Mutating a nanobody against a YhcH/YjgK/YiaL family protein

The target was a YhcH/YjgK/YiaL family protein: MIFTNMNDEVQNKSLAKDIQFCIEYAKKNENKILSLVHGSYDVEYNDIKMNVGKYFTKEENEKFWESHKKYLDVQIMINGTERVAIGNIQNMNEKSFDFEKDLVILKGEKAFDIIMKKGDVLVLFPNDVHKPELNISENNDSENMRRIVTKVVFKIEINKINI

The starting nanobody, numbered sequentially along its chain: DVQLVESGGGLVQPGGSLRLSCAASESISRINLMAWYRQGPGEQRELVAVIDNDGSTKYADSVKGRFTISRDNAKNMVYLLMSNLRPEDTAVYYCNRFDGRPWGQGTQVTVSS

This is the structural model for those sequences.
């Protein structure tokens, strides 16, 4: 798991070339991405897909623990703020696997939280257990706690990654 | 492009109710966030209400408790139920996907004393 920012040019130079491409693509195309509908887009590079998400943040009980087996995620916050809960795979019980979606559903305990702000980059490898798209505060005292987020997730097949 | 046609506007007295409708030319089930906006005379267009595919909603503070957004994906429809209308609710109302373009013609709501 790697946590960085699109503007950390020194740190980002040490990343795999395909991850660097995703970061630079998001930087160059920020205004285009803001105008895109929720959906999946071909970025015409190494079979990488860019999933554009536009959604409300949710309460923890509305989301599941998830991981992936075939693809890694390069998650980039374009607008808004969300919390991503992180779990340790060793403390998780796999409940299902959807091969077509490359989606593992798990149950287990939270290890820690990450706050993703505009420009933040979260790289999630296979077996990085996460619960994304959460309200910043765990306090459920107001429906105004929900935020509207635009986030992209680039999907890189782990067996095809260019280092 | 999804074409969106707003309807159901009109002239209404203060305290009255009105239901706006938004008909989409294509399936809206792929569009997670649908929204109503409004633009009053000489004002910028502002977000009024948003609804996702799961039925979660968010409202502007000025309309909270009075307006209800809903969607029917099977009919490709989005609705705005407006109650306890006030003169300051006078505007052209627009339906769109969140951050979407282009804009439709809108539907005029006039709340007059």
């Amino acid at each position: 798991m790697i946590f960085t920012n699109m503007n950390d040019e020194v740190q980002n130079k040490s990343l795999a070339k395909d991850i660097q491409f995703c970061i630079e693509y998001a930087k160059k195309n920020e205004n285009k991405i803001l105008s895109l509908v929720h959906g999946s887009y071909d970025v015409e590079y190494n079979d990488i897909k860019m999933n554009v998400g536009k959604y409300f943040t949710k309460e923890e009980n509305e989301k599941f623990w998830e991981s992936h087996k075939k693809y890694l995620d390069v998650q980039i916050m374009i607008n808004g703020t969300e919390r991503v809960a992180i779990g340790n795979i060793q403390n998780m019980n796999e409940k299902s696997f959807d091969f077509e979606k490359d989606l593992v559903i798990l149950k287990g305990e939270k290890a820690f939280d990450i706050i993703m702000k505009k420009g933040d980059v979260l790289v999630l490898f296979p077996n990085d257990v996460h619960k994304p798209e959460l309200n910043i505060s765990e306090n459920n005292d107001s429906e105004n706690m929900r935020r509207i987020v635009t986030k992209v997730v680039f999907k890189i097949e782990i067996n095809k990654i260019n280092i | 492009d999804v074409q969106l046609v707003e309807s159901g506007g009109g002239l209404v007295q203060p305290g009255g109710s009105l239901r706006l409708s938004c008909a989409a030319s294509e399936s809206i089930s792929r569009i997670n966030l649908m929204a109503w906006y409004r633009q009053g005379p000489g004002e910028q267009r502002e977000l009024v209400a948003v609804i996702d595919n799961d039925g979660s909603t968010k409202y502007a503070d000025s309309v909270k408790g009075r307006f209800t957004i809903s969607r029917d994906n099977a009919k490709n429809m989005v609705y705005l139920l407006m109650s306890n209308l006030r003169p300051e609710d006078t505007a052209v109302y627009y339906c769109n996907r969140f951050d979407g373009r282009p804009w439709g013609q809108g539907t005029q709501v006039t709340v007059s004393s």

All structures and outcomes here were computed rather than measured, and real binding may differ.

Variant 1. We begin with Asp99Met in the binder's CDR3, where the aspartate grazed the target's Leu34, Ser35, Lys54 and Thr150. Compared with the starting design, the mutation was predicted to reduce affinity, so it was dropped. The model could no longer place the binder with confidence. Perhaps a long, greasy side chain fitted this partly polar spot poorly.

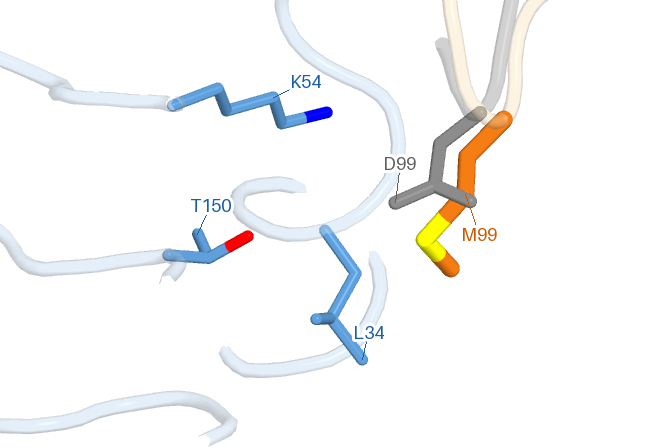
Asp99Met near target Leu34, Lys54 and Thr150, with the old side chain gray, the new one orange and target residues blue. Throughout, dashed lines are the polar contacts of just the one model drawn; the discussion ignores those that don't recur across predictions.

Variant 2. Ile31Leu changed a CDR1 residue that had no consistent contact with the target. The modelled complex bound more tightly than the starting one, and this variant became the current lead. Leucine just brushed target His38, too little to explain the gain.

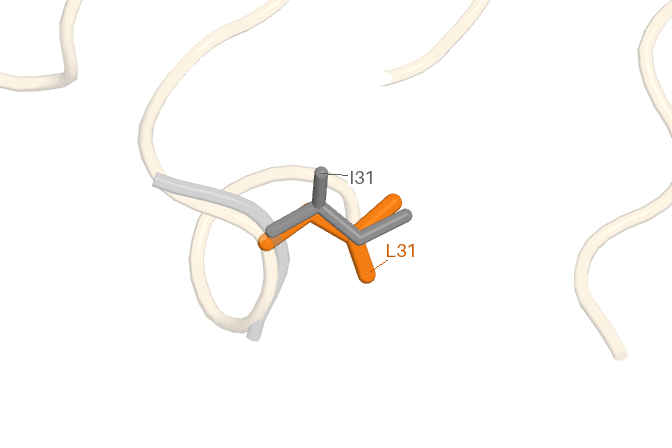
Ile31Leu, with no target residue close enough to be drawn.

Variant 3. Leu31Ile was combined with Asp52Arg in CDR2. Leu31 had skimmed target His38, while Asp52 lay against target Phe56 and formed a salt bridge with target Lys58. The predicted call was far worse, and the lead stayed. No reliable pose emerged. Since the starting design had tolerated Ile31, suspicion fell on arginine, which would bring bulk and positive charge beside that lysine.

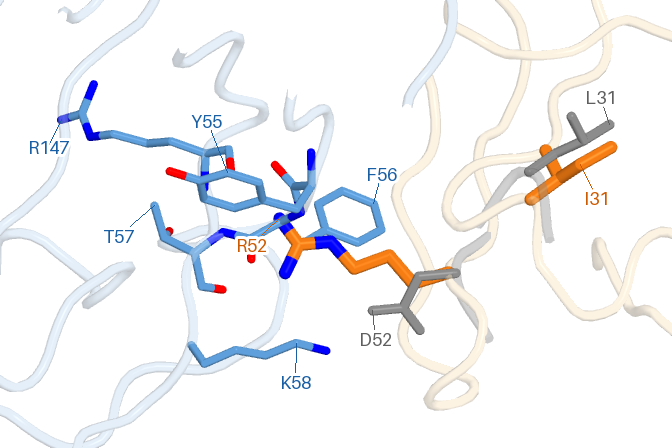
Asp52Arg and Leu31Ile laid onto the earlier pose, with target Tyr55, Phe56, Thr57, Lys58 and Arg147.

Variant 4. Phe98Tyr added a hydroxyl to a CDR3 ring that rested on Ile148, in a target strand. Its computed effect on binding was favorable, and it joined the lead. Tyrosine kept the same hydrophobic contact. No new hydrogen bond appeared, so the reason for the improvement remained unclear.

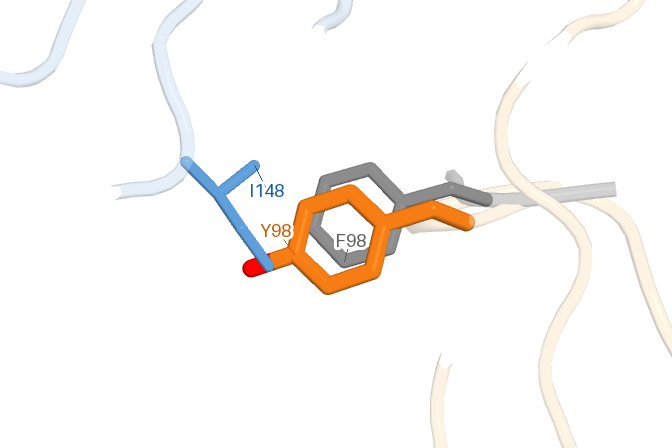
Phe98Tyr beside target Ile148.

Variant 5. Asp52Ile and Ser56Val altered two CDR2 residues that both touched target Phe56. They also engaged target Lys58, the aspartate by a salt bridge and the serine by a hydrogen bond. Set against the current lead, this variant was a far weaker predicted binder and was discarded. Its placement was uncertain. Two hydrophobic side chains may have left the lysine without polar partners, though their effects could not be separated.

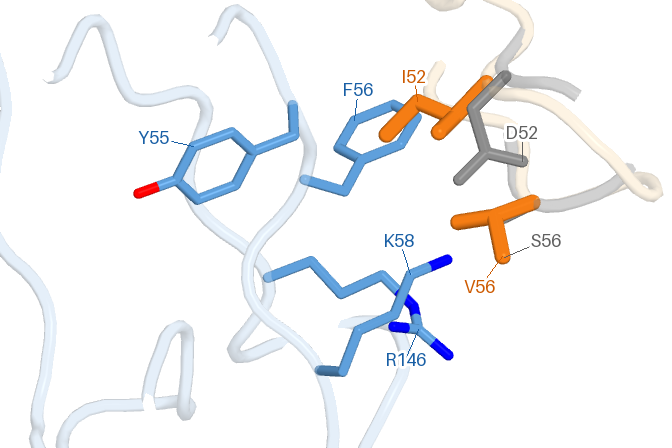
Asp52Ile and Ser56Val laid onto the earlier pose, with target Tyr55, Phe56, Lys58 and Arg146.

Variant 6. Arg97Gly removed a CDR3 side chain. The arginine had hydrogen-bonded to the target's Ser35 backbone and leaned on Val37, while sitting near the like charge of Lys54. The mutation was predicted to lower affinity, and the lead was unchanged. Glycine made no lasting contact. In this setting, the lost interactions apparently outweighed any relief from repulsion.

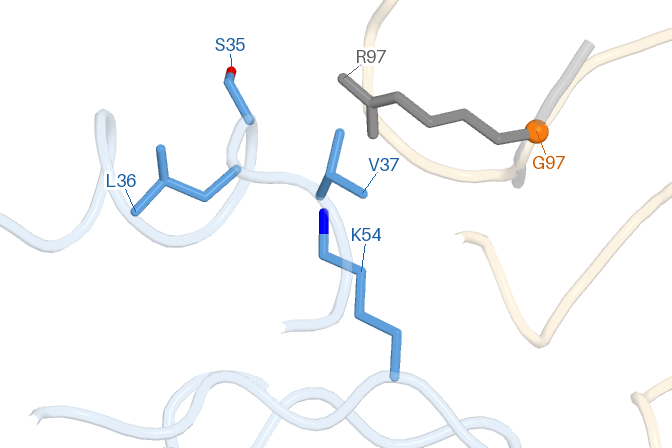
Arg97Gly with target Ser35, Leu36, Val37 and Lys54.

Variant 7. Asn32Glu in CDR1 came with Ser56Thr. Asn32 had touched target His38 and hydrogen-bonded to the target's Lys54 backbone, and Ser56 had contacted target Phe56 and Lys58. The complex was expected to bind less tightly than the lead, so neither mutation was kept. Threonine preserved serine's contacts and added target Arg146, whereas glutamate held His38 but lost the backbone bond. That loss was a plausible cause, since asparagine's amide can donate a hydrogen bond and a carboxylate cannot.

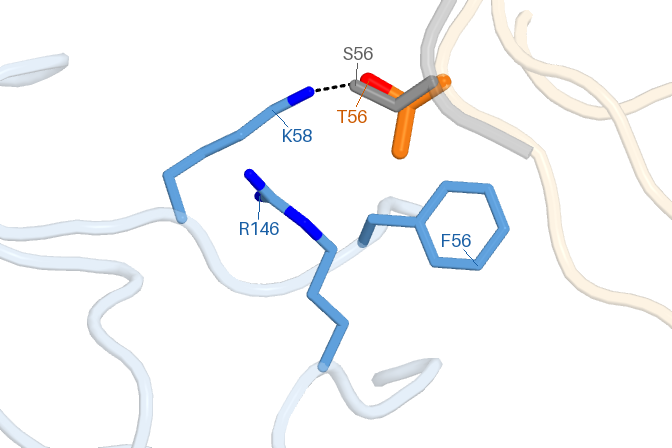
Ser56Thr with target Phe56, Lys58 and Arg146.

Variant 8. Ser56Arg lengthened the binder residue that lay on target Phe56 and hydrogen-bonded to target Lys58. The computed verdict was better, giving a new lead. Arginine stretched across the target's Phe56, Lys58 and Arg146 and formed a salt bridge with Glu62, in a helix. This came at a price: it approached two positive charges, and binder Asp52 and Asp54 lost their salt bridges to target Lys58. The broader contact and the new ion pair presumably more than compensated.

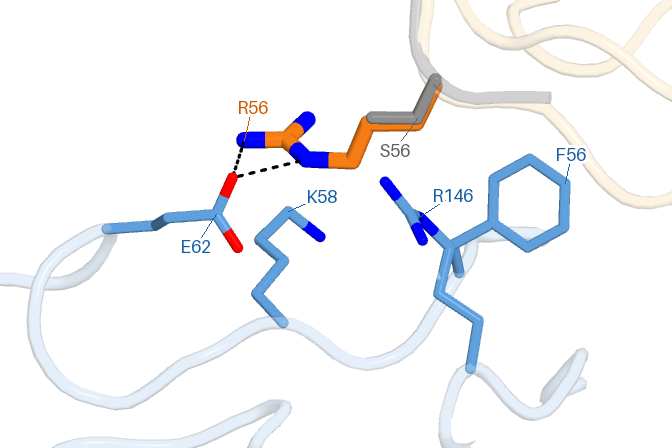
Ser56Arg with target Phe56, Lys58, Glu62 and Arg146.

Variant 9. Arg97Gly returned, now alongside Asp99Gln. Arg97 had contacted the target's Ser35 backbone and Val37, and Asp99 had only grazed target Leu34 and Lys54. The predicted effect was favorable, and both mutations entered the lead. Gly97 lightly touched Lys54, Gln99 settled against Ser35 and Val37, and binder Tyr98 gained a backbone hydrogen bond to Lys54. Recall that glycine alone had hurt an earlier lead. Here glutamine seemed to take over the surface that arginine vacated, suggesting that the two mutations worked together.

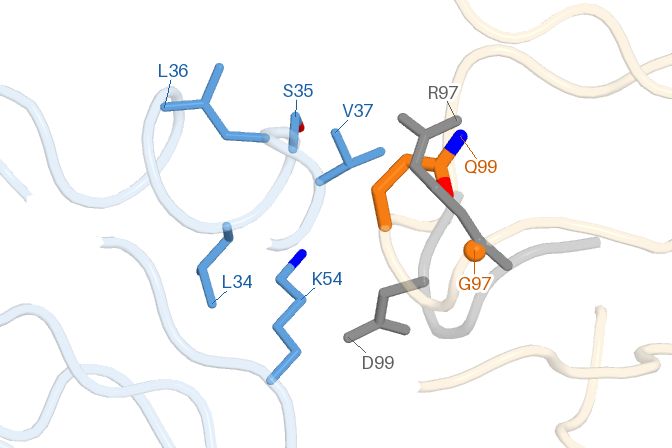
Asp99Gln and Arg97Gly with target Leu34, Ser35, Leu36, Val37 and Lys54.

Variant 10. Leu31Val was paired with Arg56Glu. Leu31 by now rested on target Val37, and Arg56 spanned target Phe56, Lys58 and Arg146 while pairing with Glu62. This variant was a weaker binder than the lead in the prediction, and was set aside. Valine still reached Val37. Glutamate touched Phe56 and formed a salt bridge with Arg146, and binder Asp52 and Asp54 regained theirs with target Lys58. Extra salt bridges were thus no guarantee of a gain. Losing Glu62 may have mattered more, although the shorter valine could have contributed.

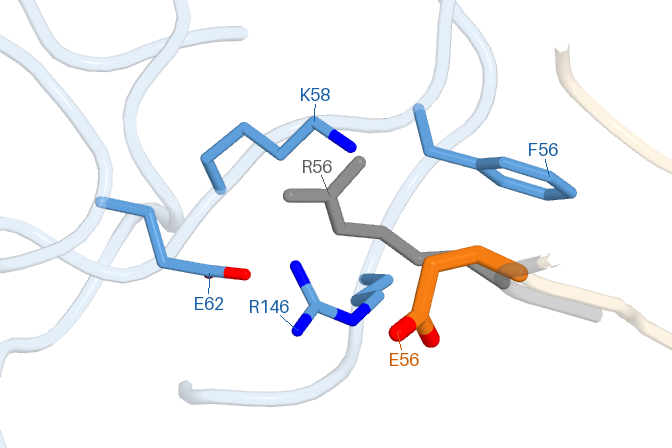
Arg56Glu with target Phe56, Lys58, Glu62 and Arg146.

Variant 11. Arg30Gly in CDR1 accompanied Gly97Arg. The old residues had made only glancing contacts, with target His38 and Lys54 respectively. Together the mutations were predicted to cut affinity sharply, and the lead stood. Gly30 still skimmed His38 and Arg97 reached target Val37, but binder Gln99 lost both Ser35 and Val37. Arginine and glutamine probably competed for the same surface, though a looser CDR1 could also have played a part.

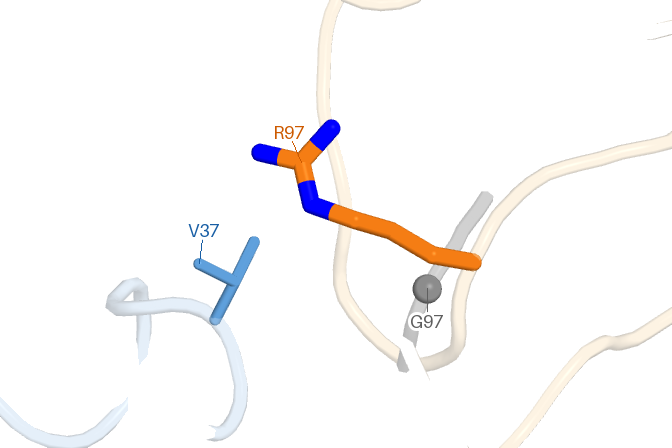
Gly97Arg beside target Val37.

Variant 12. Asp52Glu added one methylene to a binder residue lying against target Phe56. The modelled complex bound far less tightly than the lead, which was retained. No dependable pose was found. Because the charge was unchanged, this position appeared to need aspartate's compact shape, a reading that also fitted the arginine and isoleucine variants.

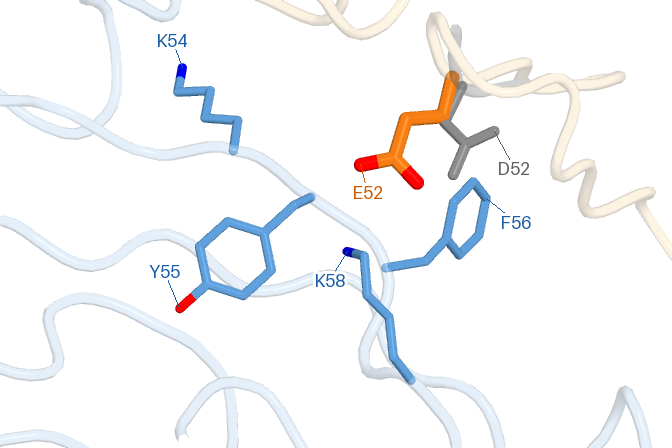
Asp52Glu with target Lys54, Tyr55, Phe56 and Lys58.

Variant 13. Leu33Ile in CDR1 came with Ile51Leu in CDR2. Leu33 had lain along the target strand of Lys54, Tyr55 and Phe56, while Ile51 only brushed Phe56. The predicted call was far worse, and both were dropped. The binder had no convincing placement. Branching nearer the backbone at position 33 may have spoiled a close fit, but an effect of Leu51 could not be excluded.

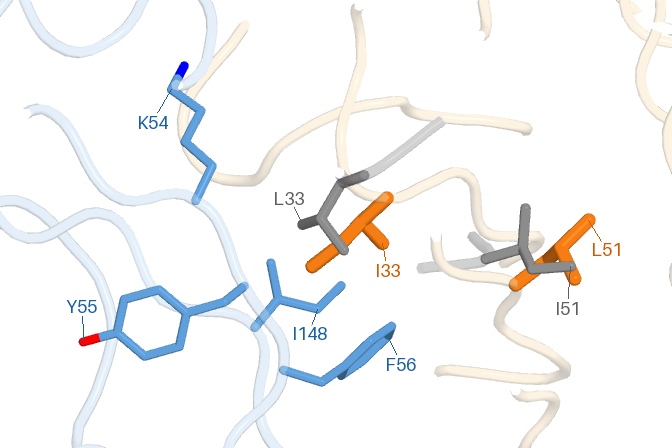
Leu33Ile and Ile51Leu with target Lys54, Tyr55, Phe56 and Ile148.

Variant 14. Leu33Trp was combined with Arg101His in CDR3. Leu33 had covered target Lys54, Tyr55 and Phe56, and Arg101 had lightly touched target Ser35. The computed effect on binding was strongly unfavorable, so the lead remained. Again the pose was unresolved. Tryptophan was plausibly too large for leucine's place on the strand, although histidine's share was unknown.

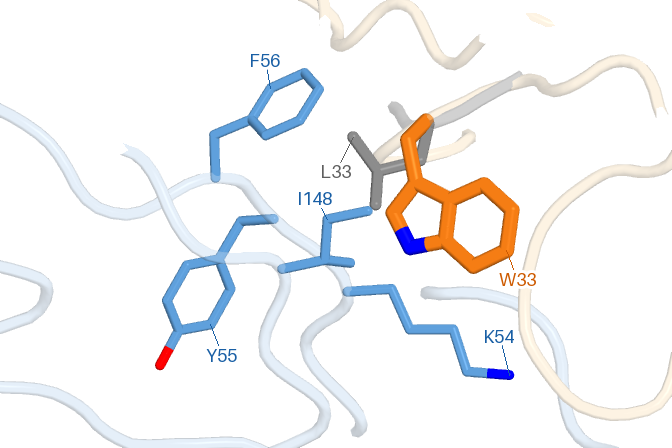
Leu33Trp laid onto the earlier pose, with target Lys54, Tyr55, Phe56 and Ile148.

Variant 15. Gln99Gly and Arg101Lys both changed CDR3. Gln99 had rested on target Ser35 and Val37, and Arg101 had grazed Ser35. Set against the current lead, this variant was a stronger predicted binder and replaced it. Gly99 only skimmed target Leu34, Ser35 and Lys54, but Lys101 pressed against Ser35 and formed a backbone-to-backbone hydrogen bond with it. Binder Tyr98 gained packing against target Lys54, while binder Val50 lost target Ile148. Glycine's flexibility may have let the loop reseat, though neither mutation was tested alone.

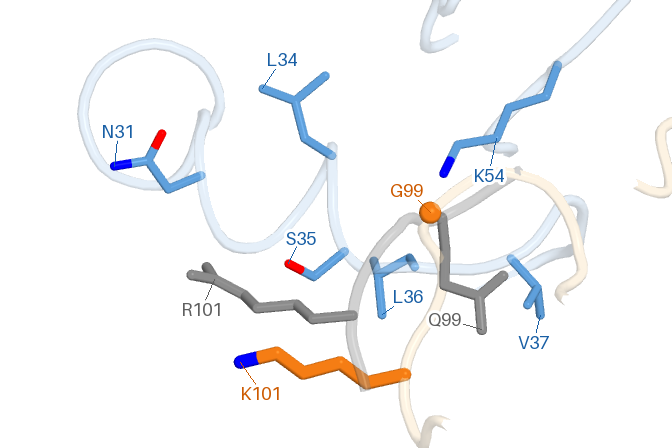
Gln99Gly and Arg101Lys with target Asn31, Leu34, Ser35, Leu36, Val37 and Lys54.

That variant was the best overall, with a confidently modelled interface and far better predicted binding than the start. It carried Ile31Leu, Ser56Arg, Arg97Gly, Phe98Tyr, Asp99Gly and Arg101Lys.

Its sequence was: DVQLVESGGGLVQPGGSLRLSCAASESISRLNLMAWYRQGPGEQRELVAVIDNDGRTKYADSVKGRFTISRDNAKNMVYLLMSNLRPEDTAVYYCNGYGGKPWGQGTQVTVSS

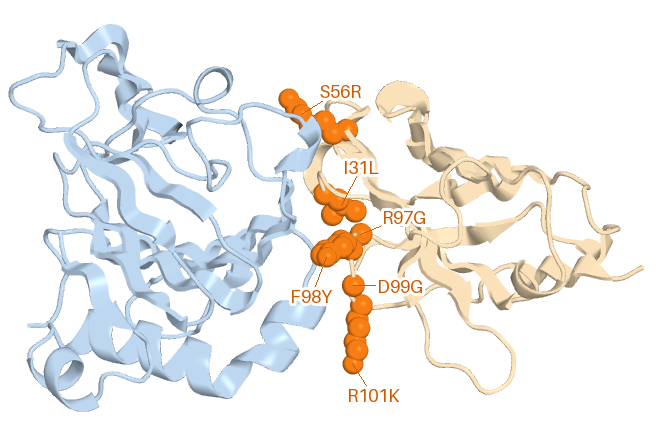
The final complex, with the target pale blue, the binder pale orange and side chains that differ from the start as orange spheres.

So what did this target want? The predictions favored a close fit around its Lys54 to Phe56 strand. Binder Leu33 lay along it, Asn32 hydrogen-bonded to its backbone, and Val50, Asp52, Arg56 and the binder's own Lys58 gathered on Phe56, that lysine also bonding to the target's Arg146 backbone. They favored a compact aspartate at position 52, a long arginine at 56 reaching target Glu62, and leucine at 31 against target Val37. In CDR3, they favored tyrosine at 98 on target Ile148 and Lys54, with glycines at 97 and 99 accompanying a lysine at 101 on target Ser35.

The predictions argued against replacing binder Asp52, even conservatively, and against methionine at 99 or removing Arg97 on its own. On the less certain evidence of paired mutations, they also disfavored reshaping Leu33, placing glutamate at 32 or 56, and combining Arg97 with Gln99.